# Substitutions in a nanobody against a PqqD family protein

The target is a PqqD family protein from Nocardioides.

Target sequence: MSWETGVIQRQPGVVEAPFDEVLVVLNEDLDYLGLDEVGQRIWEILDEPRTLDAVVGTLLDEYDVERADCERDVTAFLDALAEHKLVARA

Starting nanobody, numbered sequentially: QVQLVESGGGLVQAGDSLRLSCAASGRTSLLKSMGWFRQAPGKERERVASIDILILTIDYADSVKGRFTISRDNAKRTLYLQMNTLKPEDTAVYYCAATTMSGRTYWGQGTQVTVSS

Predicted starting complex, target first:
């Protein structure tokens, strides 16, 4: 899925459940992913609909990461979230 | 760009316990999994234990099930391997590995574990 156009937003009805140092995000069908530190930060950024550039830009400001690596990892992460029906492109 | 540094290896006797630590530093990465691998002289590197961070599953090699426990302290960016009831067959260099969401794997330099009779 291409995330370079449009905005990324959380699916409606997703709930969050803390579990030790991991945040579990679940949709209405109980499909889920566990989020570690950086994943939780991306989820927080998506509290409002965001472009891919906005998400990546925020992470580059907050973390010591190269842009190319960040874009690839964030894209793969968004694909995983979408596969589990936790985010969509609008 | 992720740096992994293992520690906790050493020379022990059969039946002893050791705890390995793997400290992650350097550039932050969005991880899919972390794990421990080992390589004995003249043998190929083999998986010992791994954590899939996204689906929250843990997997162990058959040879270590019930004796080794993998765990992670995310706040400290540290992966652990608790090794109980060590056997001479566990003698190897133990490596920490981290795999990013895009599939890139980073390796530590390894820590030697030697188990004598």
């Amino acid at each position: 899925m291409s995330w370079e156009t449009g905005v990324i937003q959380r699916q409606p009805g997703v709930v969050e459940a803390p579990f030790d140092e991991v945040l579990v995000v679940l949709n209405e069908d109980l499909d889920y992913l566990g989020l570690d530190e950086v994943g939780q930060r991306i989820w927080e950024i998506l509290d409002e609909p965001r472009t891919l550039d906005a998400v990546v830009g925020t992470l580059l400001d907050e973390y010591d990461v190269e842009r190319a690596d960040c874009e690839r990892d964030v894209t793969a992460f968004l694909d995983a979230l979408a596969e589990h029906k936790l985010v969509a492109r609008a | 760009q992720v740096q992994l540094v293992e520690s906790g290896g050493g020379l022990v006797q059969a039946g002893d316990s050791l705890r390995l630590s793997c400290a992650a530093s350097g550039r932050t990465s969005l991880l899919k999994s972390m794990g421990w691998f080992r390589q004995a002289p003249g043998k190929e590197r083999e998986r010992v234990a791994s954590i899939d961070i996204l689906i929250l599953t843990i997997d162990y090699a058959d040879s270590v099930k019930g004796r080794f426990t993998i765990s992670r302290d995310n706040a400290k960016r540290t992966l652990y391997l608790q090794m109980n009831t060590l056997k001479p067959e566990d003698t190897a260099v133990y490596y920490c590995a981290a795999t990013t969401m895009s599939g890139r794997t980073y390796w530590g330099q390894g820590t030697q574990v030697t188990v004598s009779s």

All structures and binding changes here are computed, and none has been checked by experiment.

## Design 1: L30F

Should L30F bind worse than the starting nanobody, our baseline?

Prediction: Yes, far worse. The binder's CDR1 Leu30 nestles against target helix residues Val38, Ile42, Asp73, Val74 and Phe77. Phe30 reaches Leu59 but loses Asp73 and Phe77, and the pose shifts. The ring is probably too bulky for this largely hydrophobic pocket.

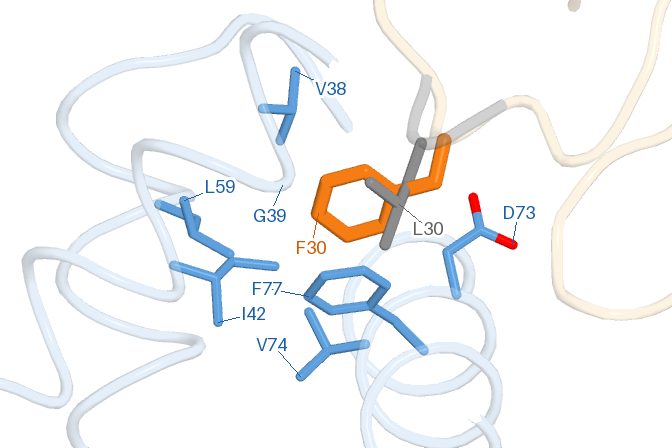
L30F (old side chain gray, new orange) beside target Val38, Ile42 and Phe77 (blue). Only one of the repeated predictions is pictured each time, with dashes for its possible hydrogen bonds; the description keeps to bonds found in a majority of the models.

## Design 2: S102I

How does S102I change affinity?

Prediction: It probably lowers it sharply. The binder's CDR3 Ser102 touches target Arg72 and hydrogen-bonds to target Asp73 through both backbone and side chain. Isoleucine yields no reliable pose, plausibly because it adds bulk and lacks the hydroxyl.

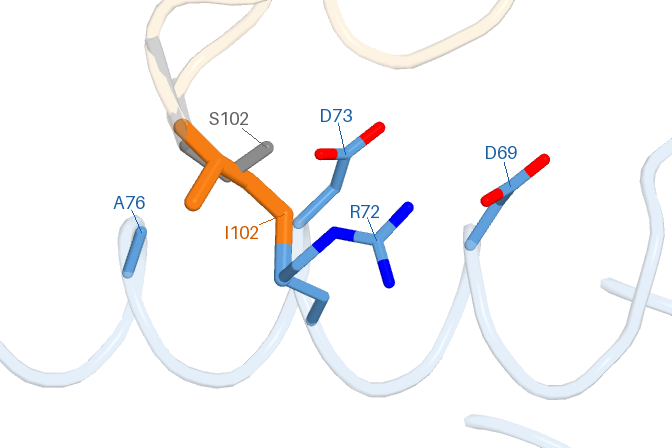
S102I near target Arg72 and Asp73.

## Design 3: I55M, M101F, S102R

Would these substitutions be a gain or a loss?

Prediction: A large loss, with no dependable pose. In the baseline, CDR2 Ile55 has a backbone hydrogen bond with target Tyr32, and CDR3 Met101 rests on target Asp73, Ala76 and Phe77. Losing the Ser102 hydroxyl may contribute, but no substitution is isolated.

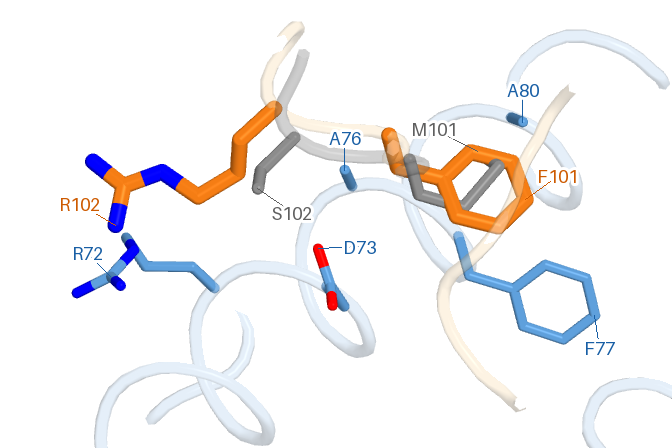
M101F and S102R on the baseline pose, near target Asp73 and Phe77.

## Design 4: L30S, L54G, S102Y

Would I regret ordering this design?

Prediction: Probably; binding gets much worse, and the pose is uncertain. Serine likely underfills the Leu30 pocket, while tyrosine may crowd the Ser102 site. Glycine could also loosen CDR2, where Leu54 pairs its backbone with target Gly34.

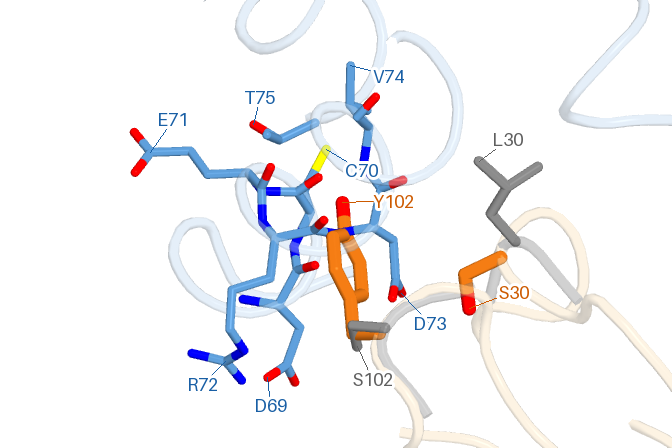
L30S and S102Y on the baseline pose, near target Asp73 and Val74.

## Design 5: R27K, I53M, S102T

Does this design hold the target as well as before?

Prediction: No, far less well. Baseline CDR1 Arg27 forms salt bridges with target Asp64 and Glu66, and CDR2 Ile53 touches target Asp36. Although lysine keeps the charge and threonine the hydroxyl, no convincing pose emerges, leaving the cause unclear.

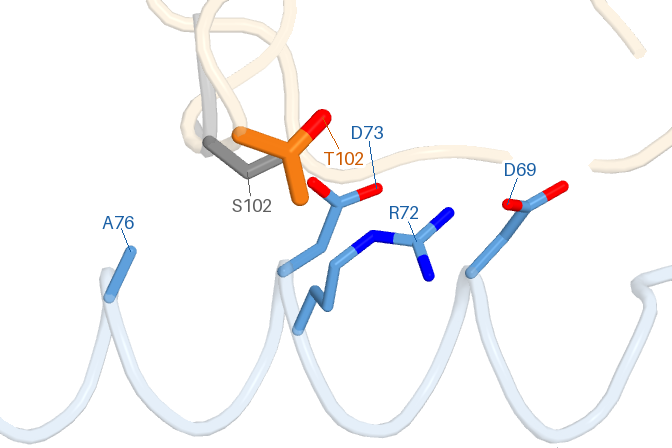
S102T on the baseline pose, near target Arg72 and Asp73.

## Design 6: L54A, M101R, S102K

What do these substitutions do to the interaction?

Prediction: They loosen it greatly, leaving no trustworthy pose. Alanine shortens binder Leu54, and two positive charges replace Met101 and Ser102. These may sit poorly beside target Phe77 and Arg72, despite the acidic Asp73 nearby.

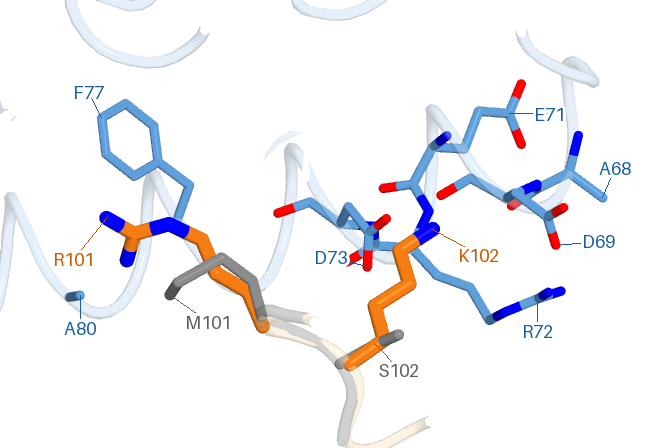
M101R and S102K on the baseline pose, near target Arg72, Asp73 and Phe77.

## Design 7: L56V

Should L56V bind worse than the baseline?

Prediction: No, better. The binder's CDR2 Leu56 touches target strand residues Val22 and Gly34, whereas Val56 touches Val22 and Phe19. Binder Arg104 loses its salt bridge to target Asp69, so the contacts do not clearly explain the gain. L56V joins the baseline.

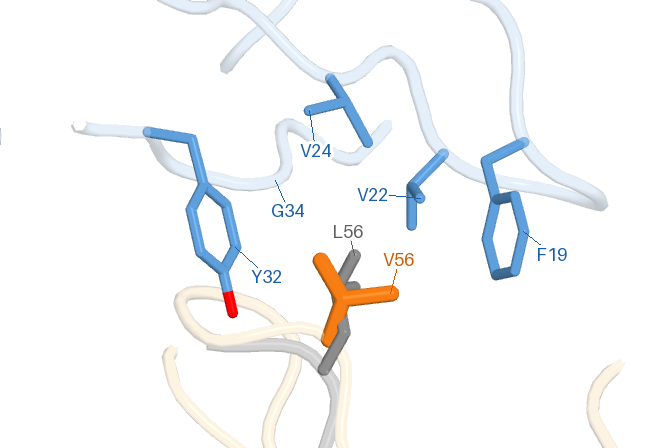
L56V near target Phe19, Val22 and Gly34.

## Design 8: R27S, L30F, L31H

How do these CDR1 substitutions change affinity?

Prediction: They probably lower it sharply. Ser27 touches target Val65 but gives up arginine's salt bridges, and Phe30 again loses target Phe77. His31, like Leu31, only grazes target Asp36. Given design 1, L30F may be enough to explain the drop.

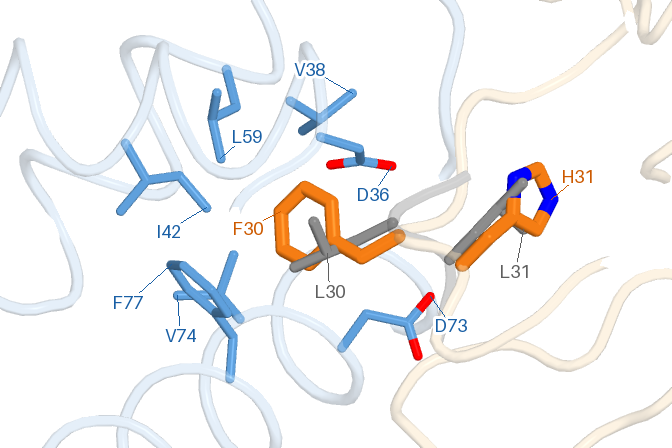
L30F and L31H near target Asp36, Val38 and Phe77.

## Design 9: L54P

Would L54P be a gain or a loss?

Prediction: A large loss. Pro54 keeps the backbone hydrogen bond to target Gly34, but binder Ile55 loses its bond to target Tyr32, and Val56 leaves target Phe19. Proline's rigid ring probably distorts CDR2 along the target strand.

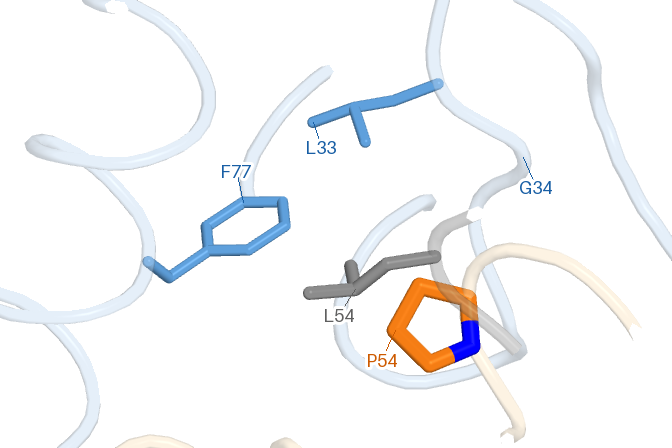
L54P near target Leu33, Gly34 and Phe77.

## Design 10: S29L, L31T, I55R

Would I regret ordering this combination?

Prediction: No, it improves binding. CDR1 Ser29 merely brushes target Val38, while Leu29 packs against Val38, Tyr63, Val65 and Cys70. Thr31 makes no lasting contact, and Arg55 retains the backbone bond to target Tyr32. Binder Arg27 trades its salt bridge with target Asp64 for one with Glu37. Filling the hydrophobic patch likely helps, though S29L is never tried alone. All three join the baseline.

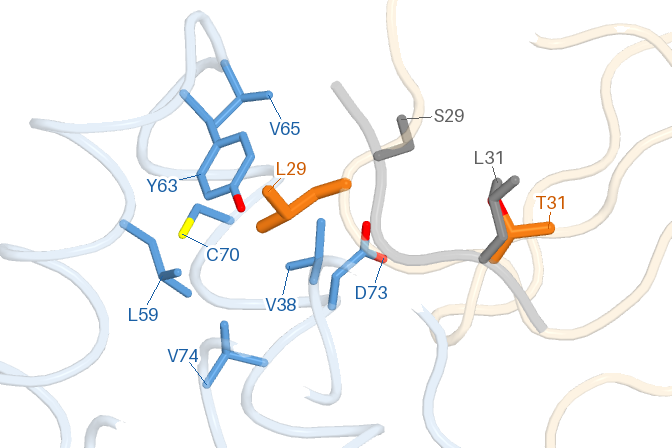
S29L and L31T near target Val38, Tyr63, Val65 and Cys70.

## Design 11: L29F, T100S, S102F

Does this design hold on as well as the baseline?

Prediction: No, much less well, and no pose is reliable. Rings replace the well-packed binder Leu29 and the hydrogen-bonding Ser102, and either might cause crowding. CDR3 Thr100 only skims target Asp73 in the baseline.

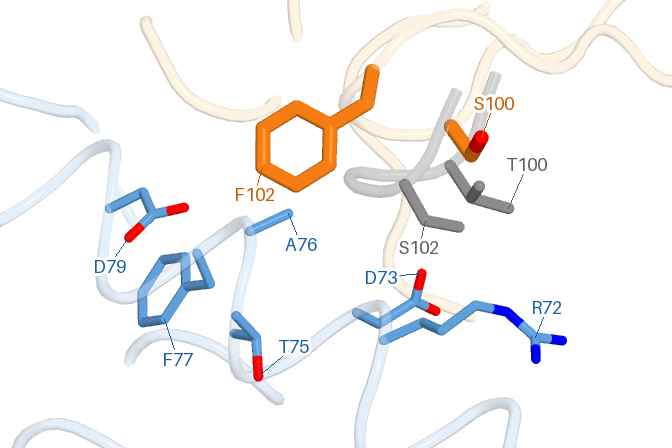
S102F and T100S on the baseline pose, near target Arg72 and Asp73.

## Design 12: I53W, L54I, V56L

What do these CDR2 substitutions do to the interaction?

Prediction: They loosen it. Trp53 loses isoleucine's contact with target Asp36, and the binder's framework Arg72 loses its salt bridge to that residue. Ile54 keeps the bond to target Gly34 and adds Leu33, while Leu56 swaps target Phe19 for Val22 and Gly34. The losses at Asp36 may outweigh a new salt bridge between binder Arg55 and target Asp31.

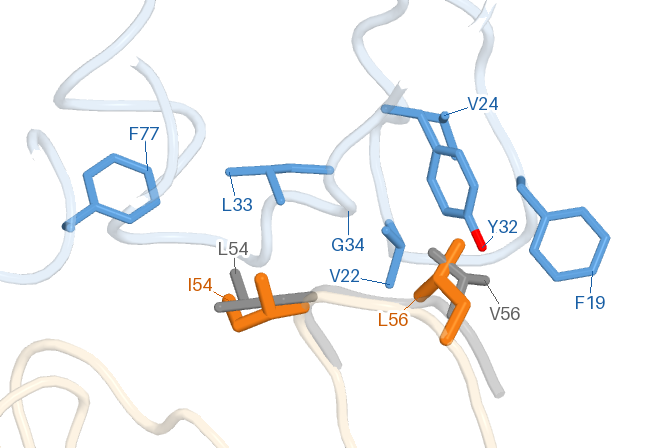
V56L and L54I near target Phe19, Val22, Leu33 and Gly34.

## Design 13: L30R, V56I, M101R

Should this design bind worse than the baseline?

Prediction: Yes, far worse, with no credible pose. Binder Leu30 and Met101 both lie against target Phe77, where burying charged arginines is probably costly. The effect of enlarging Val56, beside target Phe19, cannot be separated.

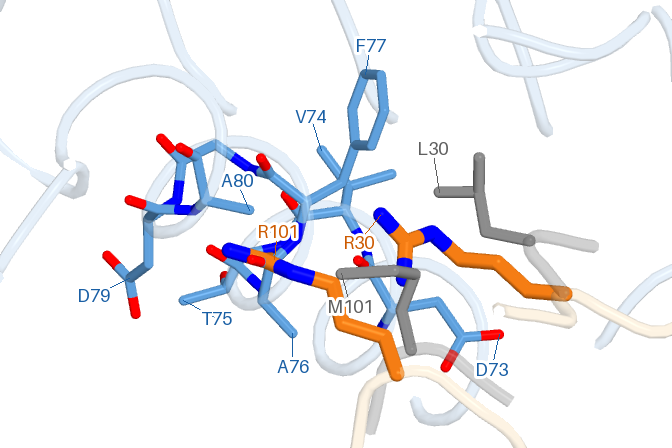
L30R and M101R on the baseline pose, near target Val74 and Phe77.

## Design 14: T28I, I53V, R55K

How do these substitutions change affinity?

Prediction: They probably raise it. CDR1 position 28 makes no stable contact before or after, Val53 still touches target Asp36, and Lys55 keeps the backbone bond to target Tyr32. Binder Leu54 gains target Leu33 and Met101 regains target Asp73, hinting at a better fit without identifying the cause. All three join the baseline.

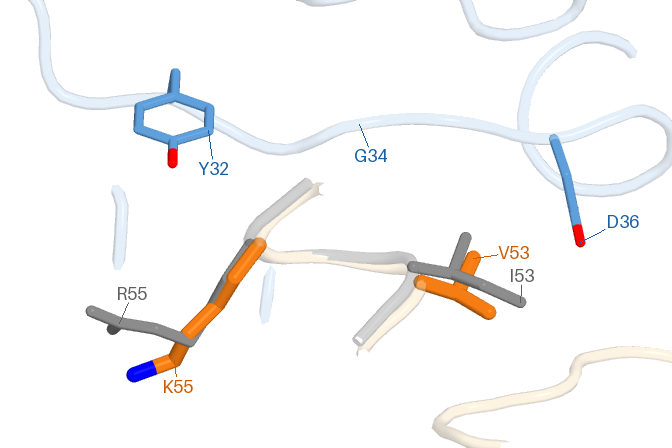
I53V and R55K near target Tyr32, Gly34 and Asp36.

## Design 15: L29W, M101P, S102T

Would this trio be a gain or a loss?

Prediction: A loss. Trp29 keeps leucine's contacts and adds target Leu59, Asp73 and Val74, while Thr102 preserves serine's hydrogen bonds to Asp73. However, Pro101 loses target Phe77 and binder Leu30 loses Val74. The extra contacts apparently do not make up for the disturbed packing.

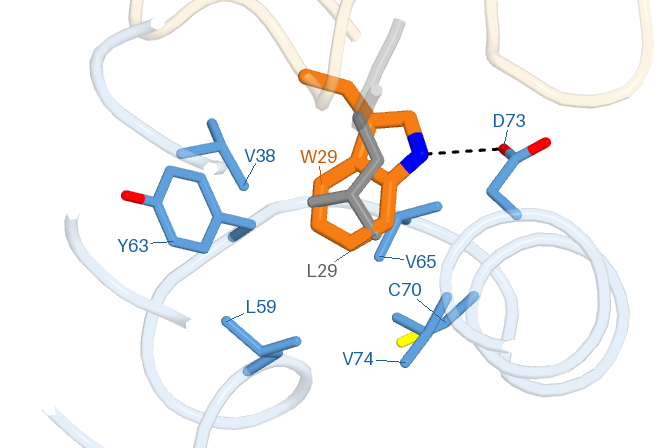
L29W near target Leu59, Tyr63, Asp73 and Val74.

## Design 16: V56L

Would I regret ordering V56L?

Prediction: Not really; binding is about the same. Val56 now only skirts target Val22, Tyr32 and Gly34. Leu56 packs against Val22 and Gly34, but binder Val53 loses target Asp36 and Leu54 loses Leu33. Valine's earlier advantage seems to depend on context. The baseline keeps Val56.

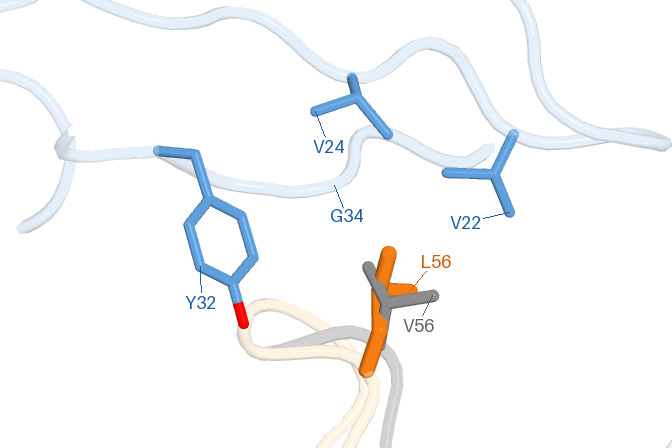
V56L near target Val22, Tyr32 and Gly34.

## Design 17: K55F, M101R, S102N

Does this design still hold the target as well?

Prediction: No, far less well, and its pose is uncertain. Binder position 55 bonds to target Tyr32 through backbone and has accepted varied side chains. Likelier causes are arginine beside target Phe77 and asparagine replacing the hydroxyl that bonds to target Asp73.

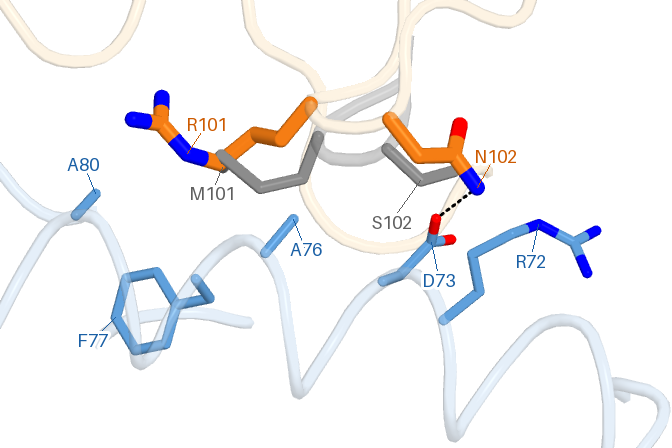
M101R and S102N near target Arg72, Asp73 and Phe77.

## Design 18: L29I, T100E, S102I

What do these substitutions do to the interaction?

Prediction: They loosen it greatly. Ile29 loses leucine's packing and only grazes target Val38. Glu100 puts a negative charge near target Asp73, and Ile102 touches that aspartate without serine's hydrogen bonds. Each could contribute.

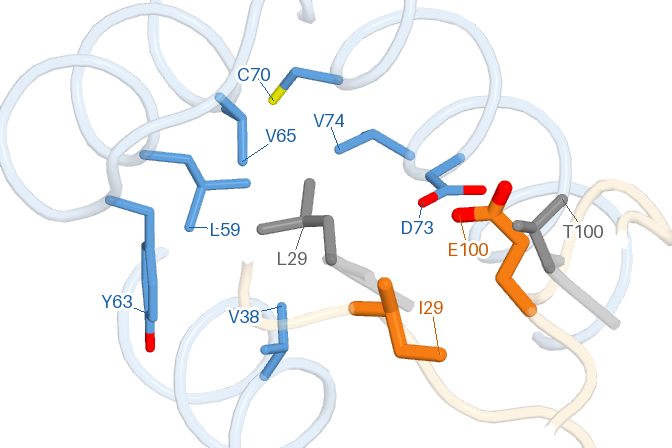
L29I and T100E near target Val38, Tyr63 and Asp73.

## What the predictions favor

Design 14 is the best overall, carrying T28I, S29L, L31T, I53V, I55K and L56V. It has a confidently modelled interface and is predicted to bind far better than the start.

Final sequence: QVQLVESGGGLVQAGDSLRLSCAASGRILLTKSMGWFRQAPGKERERVASIDVLKVTIDYADSVKGRFTISRDNAKRTLYLQMNTLKPEDTAVYYCAATTMSGRTYWGQGTQVTVSS

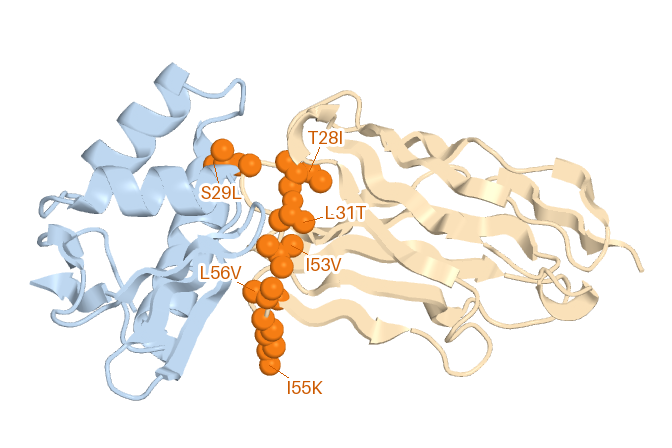
The final complex, with the target pale blue, the binder pale orange and side chains changed from the start as orange spheres.

In CDR1, the predictions favor leucine at both 29 and 30, filling the hydrophobic surface formed by target Val38, Ile42, Tyr63, Val65, Cys70, Val74 and Phe77. Binder Arg27 adds a salt bridge to target Glu37.

In CDR2, they favor backbone hydrogen bonds from positions 54 and 55 to target Gly34 and Tyr32, with leucine at 54 and modest aliphatic side chains at 53 and 56. Target Asp36 packs against Val53 and pairs with the binder's Arg72.

In CDR3, they favor flexible, nonpolar Met101 against target Ala76 and Phe77, and the small Ser102 hydroxyl bonding to target Asp73. Every design that replaces Ser102 is predicted to bind worse.

The predictions argue against phenylalanine at 30, proline at 54 and isoleucine at 102. With less certainty, since these come only in combinations, they also disfavor rings at 29 or 53, arginine at 30 or 101, and an acidic residue at 100.